Tuning a minibinder against a CENP-V/GFA domain protein

The target is a CENP-V/GFA domain-containing protein from Pseudomonadota.

Target sequence: MATRNPTHVAHCQCGAVEISAWGQPIMVNACYCDDCQTAAQRLATSVNSGRASSVDGGTEFIVFRRDRIACTRGADRLQAMRLTAPSKTRRMIASCCTTPMYMAFDDKRPWVSAFRVPFGADAPPVEMRICTRFKRSELEADDGLPSHPGYPPAMMVRILAAWPFMLFSKPVGALP

Starting binder: GMLEDLLAKLEKIYDQTKDLYDDFVNDNDPLPDDVEFKKIFAPFLKVYLKIIKFAIDEVKKRI

Backbone model:
Amino acid sequence: MATRNPTHVAHCQCGAVEISAWGQPIMVNACYCDDCQTAAQRLATSVNSGRASSVDGGTEFIVFRRDRIACTRGADRLQAMRLTAPSKTRRMIASCCTTPMYMAFDDKRPWVSAFRVPFGADAPPVEMRICTRFKRSELEADDGLPSHPGYPPAMMVRILAAWPFMLFSKPVGALP
Amino acid sequence: GMLEDLLAKLEKIYDQTKDLYDDFVNDNDPLPDDVEFKKIFAPFLKVYLKIIKFAIDEVKKRI
């Protein structure tokens, strides 16, 4: 059977790793939590790491259903970065150019938080800022986006609304 | 038939949701991450479990 073209495609900086997604994302947000800002700082000590966060310290994510996202090229180049050895959060990094591609979890969450920057100019726009009470930068964007000090209830409702579809749909492909 | 298929799906959703809820509230890692998210999301999962359980009970009445 012919494979339908993906709706969204991400590449690492050198092009060797490709992540593909189909359909509408659950949401698109910029996160300012301490873990995201610490991860961005840790990645900033690496070559090519300027894509880890925005200048104001926010990390932009596209939240996809896990059954609608796959690594379509270069899976063998993905390496997990954990902020601490026992952490259950894996920041999957394209080792060839140190590009963060997505955040996955050792638990059974049926969604994935993909880093937005590798999706390029056609990436869906950021809808909101979350966890802004932890924001370290004083820089402010004047773009009219809602900013939430924590996790707004609407975020949880969106995840739960997608929940049955994520559990009963056949995955489009593998994601390490 | 249809009701039995629906019941099986509801029970699967319940079990998987319960597993995640238990992971979130019983995380025993010495250096857990996502603590803030887990604290916020767990009550939503708990309400969701109650809704699924109600639906399971209603379907069972009609079988």

All the structures and binding effects described here come from computation, not measurement.

1. The first design changes Ile13 to Phe in the binder's first helix, where the isoleucine rests against the target's Trp163, Pro164, Leu167 and Phe168. Predicted binding improves on the start, making this the current lead. Phe13 keeps the first three partners, although several other binder contacts with Trp163 are lost. A broad aromatic ring may simply suit this nonpolar patch better.

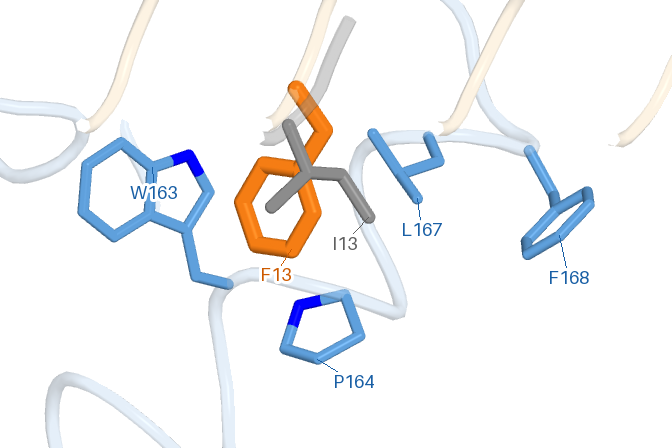
Ile13 to Phe, with the old side chain in gray, the new one in orange, and target residues Trp163, Pro164, Leu167 and Phe168 in blue. The close-ups each come from a single predicted structure, whose polar contacts are dashed; the text counts only contacts that most of the models share.

2. In the second helix, Glu36 to Asp shortens a side chain that forms a salt bridge with target Arg133, while Leu45 to Phe enlarges one that grazes target Leu160 and Trp163. As modeled, the pair appears to impair binding severely. The bridge survives and Phe45 settles against both neighbors, so the contacts do not explain the drop.

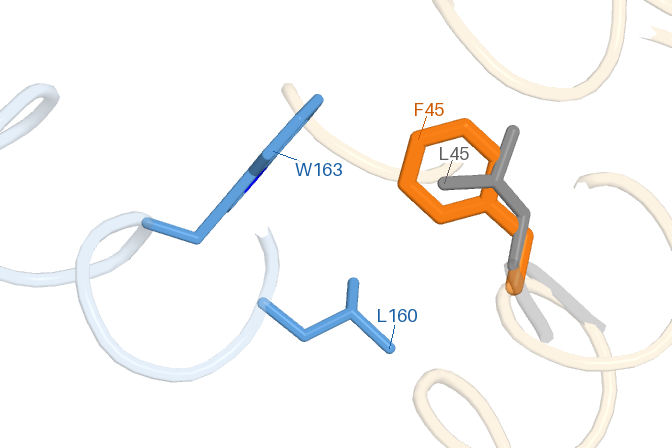
Leu45 to Phe beside target Leu160 and Trp163.

3. This design combines Lys9 to Tyr with Tyr48 to Trp. Lys9 lies against target Phe168, and Tyr48 touches target Leu160 and hydrogen bonds to its backbone. The prediction is reduced binding. Tyr9 still meets Phe168, while Trp48 reaches target Pro164 but loses the hydrogen bond. That loss may matter, though either substitution could be responsible.

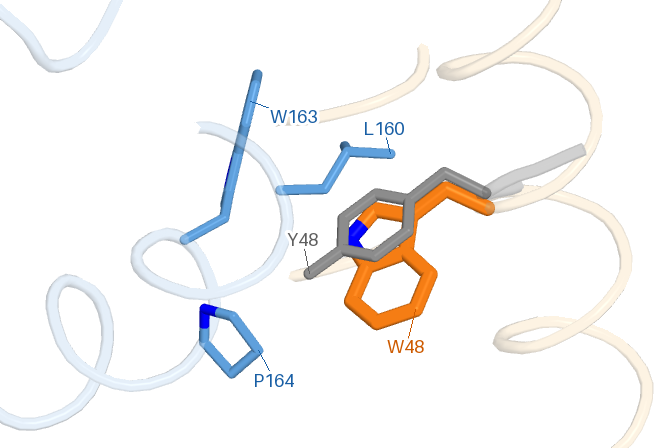
Tyr48 to Trp near target Leu160, Trp163 and Pro164.

4. Phe41 to Tyr adds a hydroxyl to a ring nestled among target Trp111, Met156, Ile159 and Leu160, and Tyr48 to Phe removes the hydroxyl bonded to Leu160. When it comes to this pair, predicted binding gets worse. Tyr41 retains only Met156, and Phe48 touches target Leu160 and Pro164 without the bond. A polar group plausibly fits poorly in the greasy site around position 41, but its effect is not isolated.

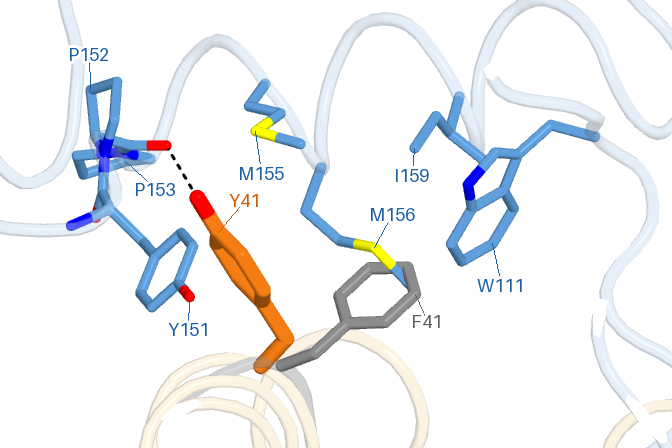
Phe41 to Tyr among target residues including Trp111, Tyr151, Met156 and Ile159.

5. Next come Gln16 to Asp and Asp33 to Gly. Gln16 only brushes target Trp163, while Asp33, near the start of the second helix, sits close to the target's acidic Asp34 and Asp35. Together the substitutions strengthen predicted binding, and both join Phe13 in the current lead. Asp16 forms a salt bridge with target Lys108, and the Gly33 backbone hydrogen bonds to Asp35. Added attraction and relieved repulsion could both contribute.

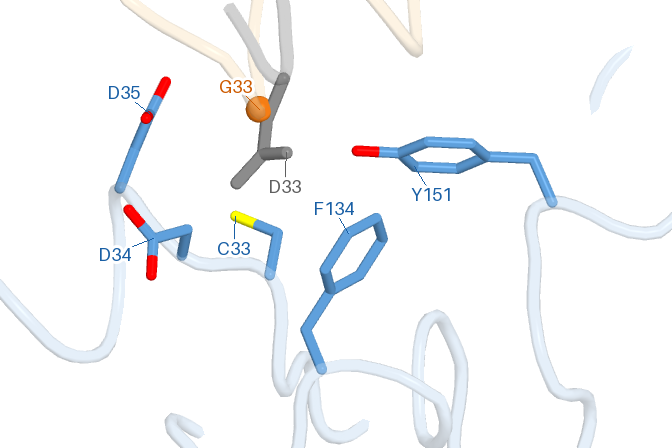
Asp33 to Gly beside target Cys33, Asp34 and Asp35.

6. Asp34 to Glu lengthens a binder residue that pairs with target Arg109 and bonds through its backbone to target Asp35. Predicted binding is essentially unchanged from the current lead, which stays in place. Glu34 keeps both interactions and adds a hydrogen bond to target Thr89, but its charge comes near Asp35, perhaps canceling the gain.

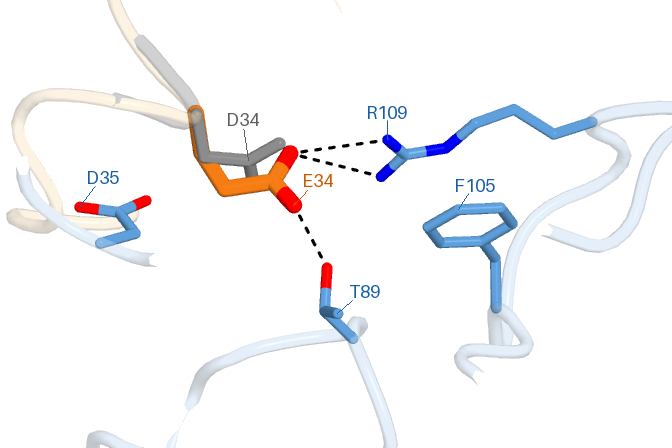
Binder Asp34 to Glu with target Asp35, Thr89 and Arg109.

7. Asp23 to Glu extends the first-helix residue that forms a salt bridge with target Lys88. In the model, this appears to leave binding about the same, and it is not kept. The bridge persists while Glu23 approaches the like-charged target Asp107, so the extra reach seems to buy nothing.

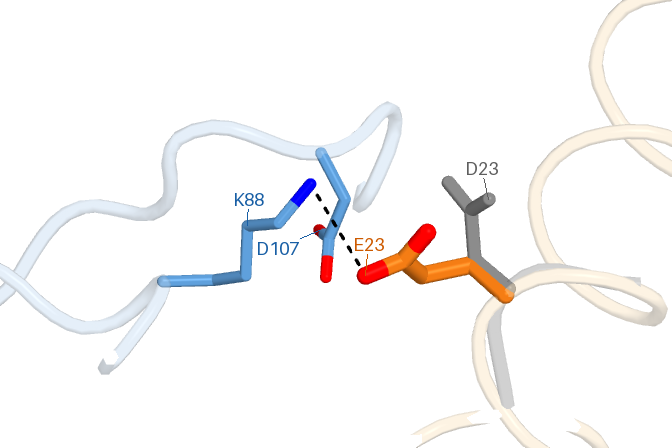
Asp23 to Glu near target Lys88 and Asp107.

8. Phe37 to Met replaces a ring that contacts target Trp111, Tyr151 and Met156, and Leu45 to Phe again enlarges a marginal contact. The prediction is little effect on binding, and neither is adopted. Met37 holds only Tyr151, while Phe45 meets target Met156, Leu160 and Trp163. Since Phe45 is tolerated here, Asp36 becomes the likelier culprit in design 2, although the backgrounds differ.

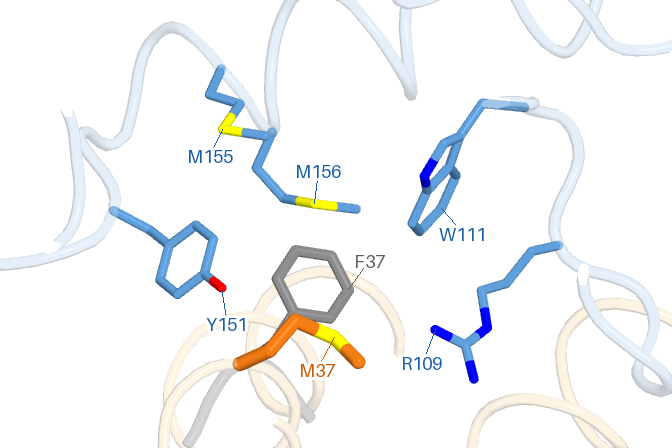
Phe37 to Met with target Trp111, Tyr151 and Met156.

9. Leu20 to Tyr is paired with Phe41 to Leu. Leu20, in the first helix, lies against the target's Asp107, Lys108, Arg109 and Trp163, and Phe41 occupies its hydrophobic site. With these two, predicted binding gets much worse. Tyr20 gains target Trp111 but leaves Lys108 and Trp163, and Leu41 touches only target Met156. Disturbed packing on both helices probably accounts for the fall.

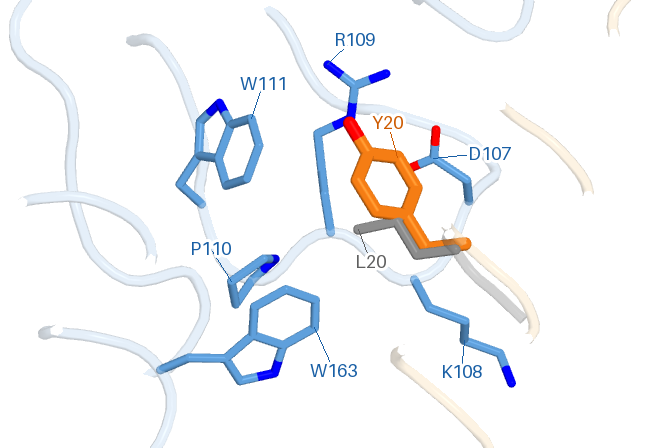
Leu20 to Tyr beside target Asp107, Lys108, Arg109, Trp111 and Trp163.

10. Gly33 to Val and Glu36 to Leu put nonpolar side chains where the glycine bonds to target Asp35 and the glutamate pairs with target Arg133. The combination weakens predicted binding. Both new residues touch target Phe134, among other neighbors, but the hydrogen bond and salt bridge disappear. Extra packing seems a poor trade on this charged surface.

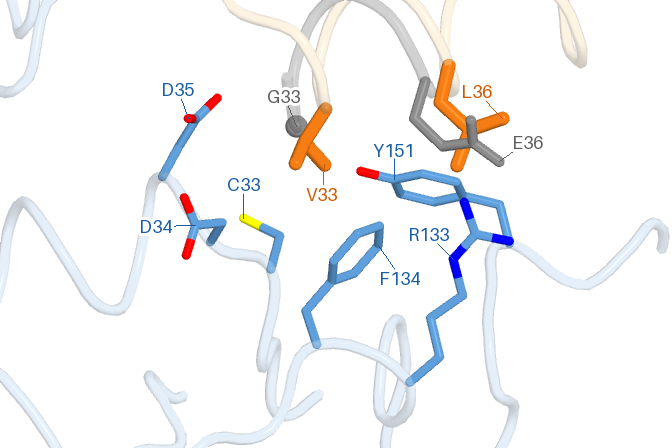
Gly33 to Val and Glu36 to Leu near target Asp34, Asp35, Arg133, Phe134 and Tyr151.

11. Asp23 to Glu returns opposite target Lys88, now with Tyr48 to Met, replacing a ring that touches target Leu160 and Trp163. Computed binding is weaker than for the current lead. Met48 still touches Leu160 but loses Trp163 and the backbone hydrogen bond. Because Glu23 alone is neutral, the methionine is the likely cause.

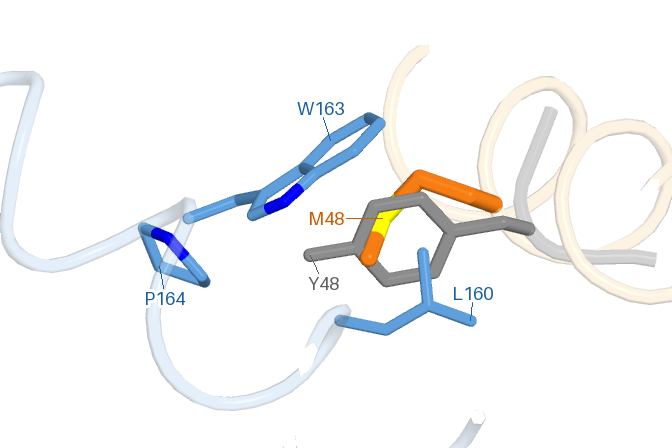
Tyr48 to Met with target Leu160, Trp163 and Pro164.

12. Lys9 to Trp replaces a residue that now hydrogen bonds to the backbone of target Leu167, and Phe37 to Val shrinks the contact with target Trp111, Tyr151 and Met156. The modeled pair appears to impair binding. Trp9 spreads over target Pro164, Leu167 and Phe168 without that bond, and Val37 keeps only Tyr151. Met37 sheds the same partners in design 8 at no evident cost, so valine's branched shape or the loss of Lys9 may matter more.

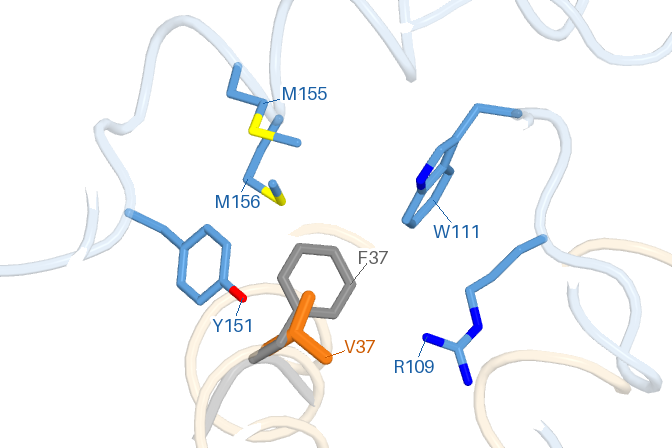
Phe37 to Val beside target Trp111, Tyr151 and Met156.

13. Phe13 to Trp enlarges the ring on target Trp163, Pro164 and Leu167, while Tyr48 to Leu removes the ring at target Leu160. The predicted result is no real change in binding, so the current lead stands. Trp13 keeps the same partners, and Leu48 touches only Trp163. Either the Tyr48 hydrogen bond is dispensable here or the tryptophan compensates.

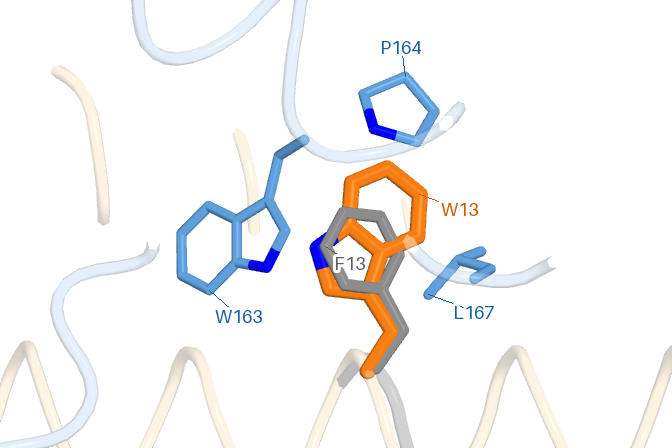
Phe13 to Trp against target Trp163, Pro164 and Leu167.

14. Leu20 to Asp and Gly33 to Lys introduce charges where the leucine rests on the target loop around Lys108 and the glycine bonds to target Asp35. For this pair, predicted binding gets far worse. Asp20 hydrogen bonds to the loop's backbone but loses target Trp163 and sits near the negative target Asp107. Lys33 touches Asp35 without a salt bridge or the old backbone bond. Repulsion and lost contacts probably outweigh the new bonds.

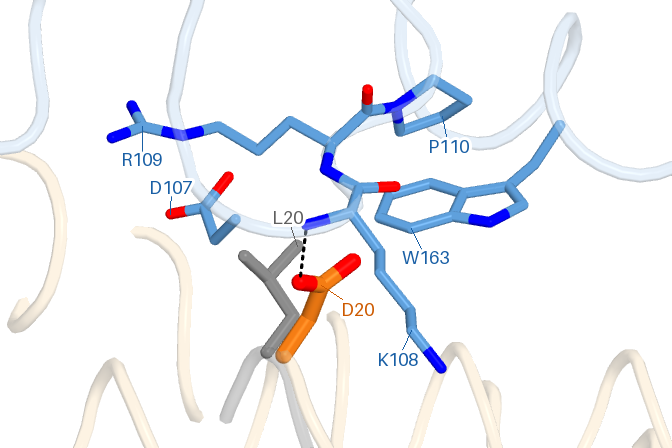
Leu20 to Asp near target Asp107, Lys108, Arg109 and Trp163.

15. Thr17 to Val alters a first-helix contact with target Trp163, and Phe44 to Tyr alters a second-helix contact with target Pro153 and Met156. These substitutions strengthen predicted binding, and both enter the current lead. Val17 stays on Trp163 and Tyr44 keeps only Met156, so no new contact explains the gain. Swapping threonine's hydroxyl for a methyl may better suit the tryptophan ring.

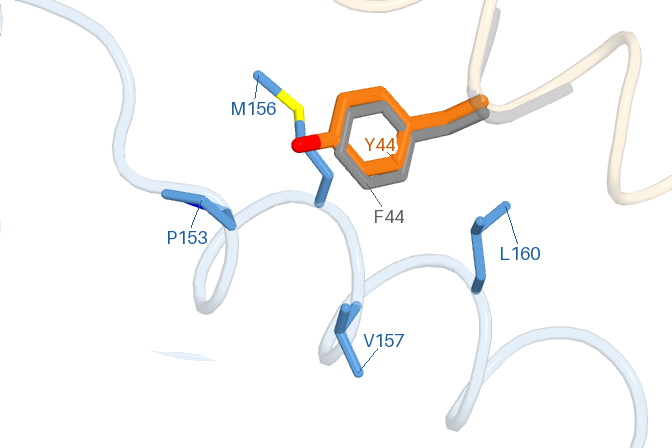
Phe44 to Tyr with target Pro153, Met156, Val157 and Leu160.

16. Phe37 to Met now appears alone, again replacing the ring against target Trp111, Tyr151 and Met156. Predicted binding is about level with the current lead, and Phe37 stays. Met37 touches only Tyr151, which suggests that a flexible nonpolar side chain is enough here.

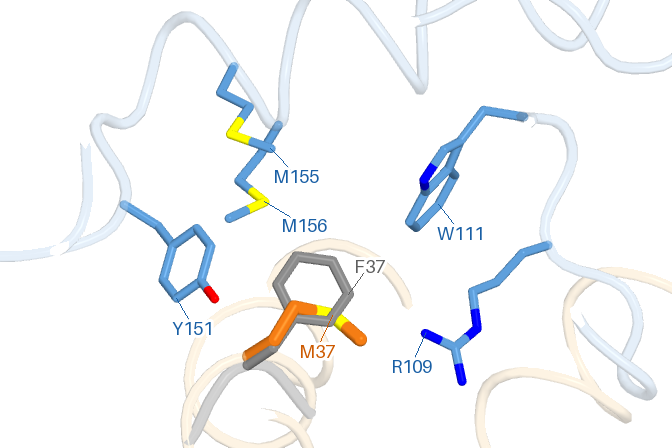
Phe37 to Met among target Arg109, Trp111, Tyr151, Met155 and Met156.

17. Met2 to Glu changes a residue with no lasting target contact, and Tyr44 to Phe restores the original ring beside target Met156. As modeled, the pair appears to leave binding largely unaffected, and neither is kept. Glu2 makes no stable contact either, and Phe44 regains target Pro153. This hints that Val17 supplies most of the gain in design 15.

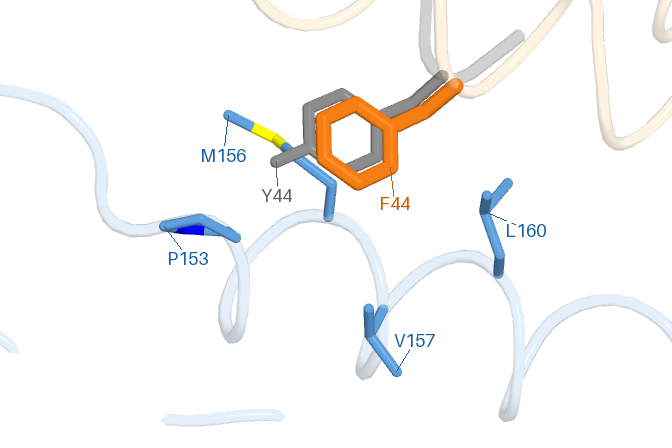
Tyr44 to Phe near target Pro153 and Met156.

The best overall is design 15, which carries Ile13 to Phe, Gln16 to Asp, Thr17 to Val, Asp33 to Gly and Phe44 to Tyr. It is predicted to bind far better than the start, and its interface is modeled with confidence.

Final binder: GMLEDLLAKLEKFYDDVKDLYDDFVNDNDPLPGDVEFKKIFAPYLKVYLKIIKFAIDEVKKRI

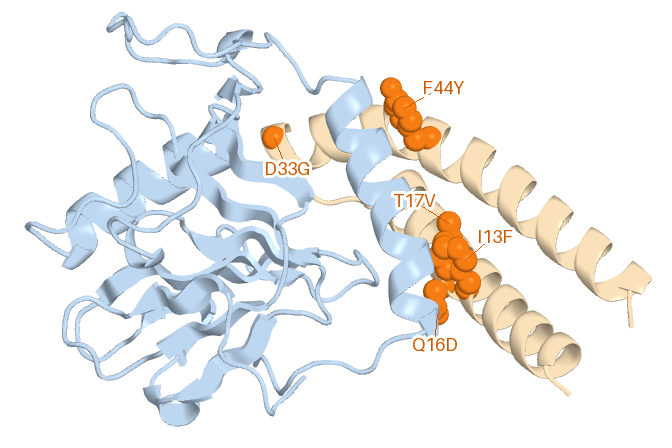
The final complex, with the target in pale blue, the binder in pale orange and the side chains that differ from the start as orange spheres.

The predictions favor a hydrophobic face shared by both binder helices. On the first, that means an aromatic residue at 13, valine at 17 and leucine at 20, all gathered around target Trp163. On the second, it means Phe41 against target Trp111, Met156, Ile159 and Leu160, supported by Phe or Met at 37 and Phe or Tyr at 44. Tyrosine is the safest choice at 48, although leucine is tolerated alongside Trp13.

Around that face, the predictions favor matching the target's charges, with acidic residues at binder positions 16 and 23 for target Lys108 and Lys88, and glutamate at 36 for target Arg133. Glycine at 33 suits the spot beside the target's two aspartates, and Lys9 offers a hydrogen bond to the target backbone. Designs that replace Leu20, Glu36 or Phe41, put a large ring at 9, or swap Gly33 for Val or Lys all have weaker predicted binding. Those substitutions come in pairs, so their individual costs are uncertain, but they are the first ones to avoid.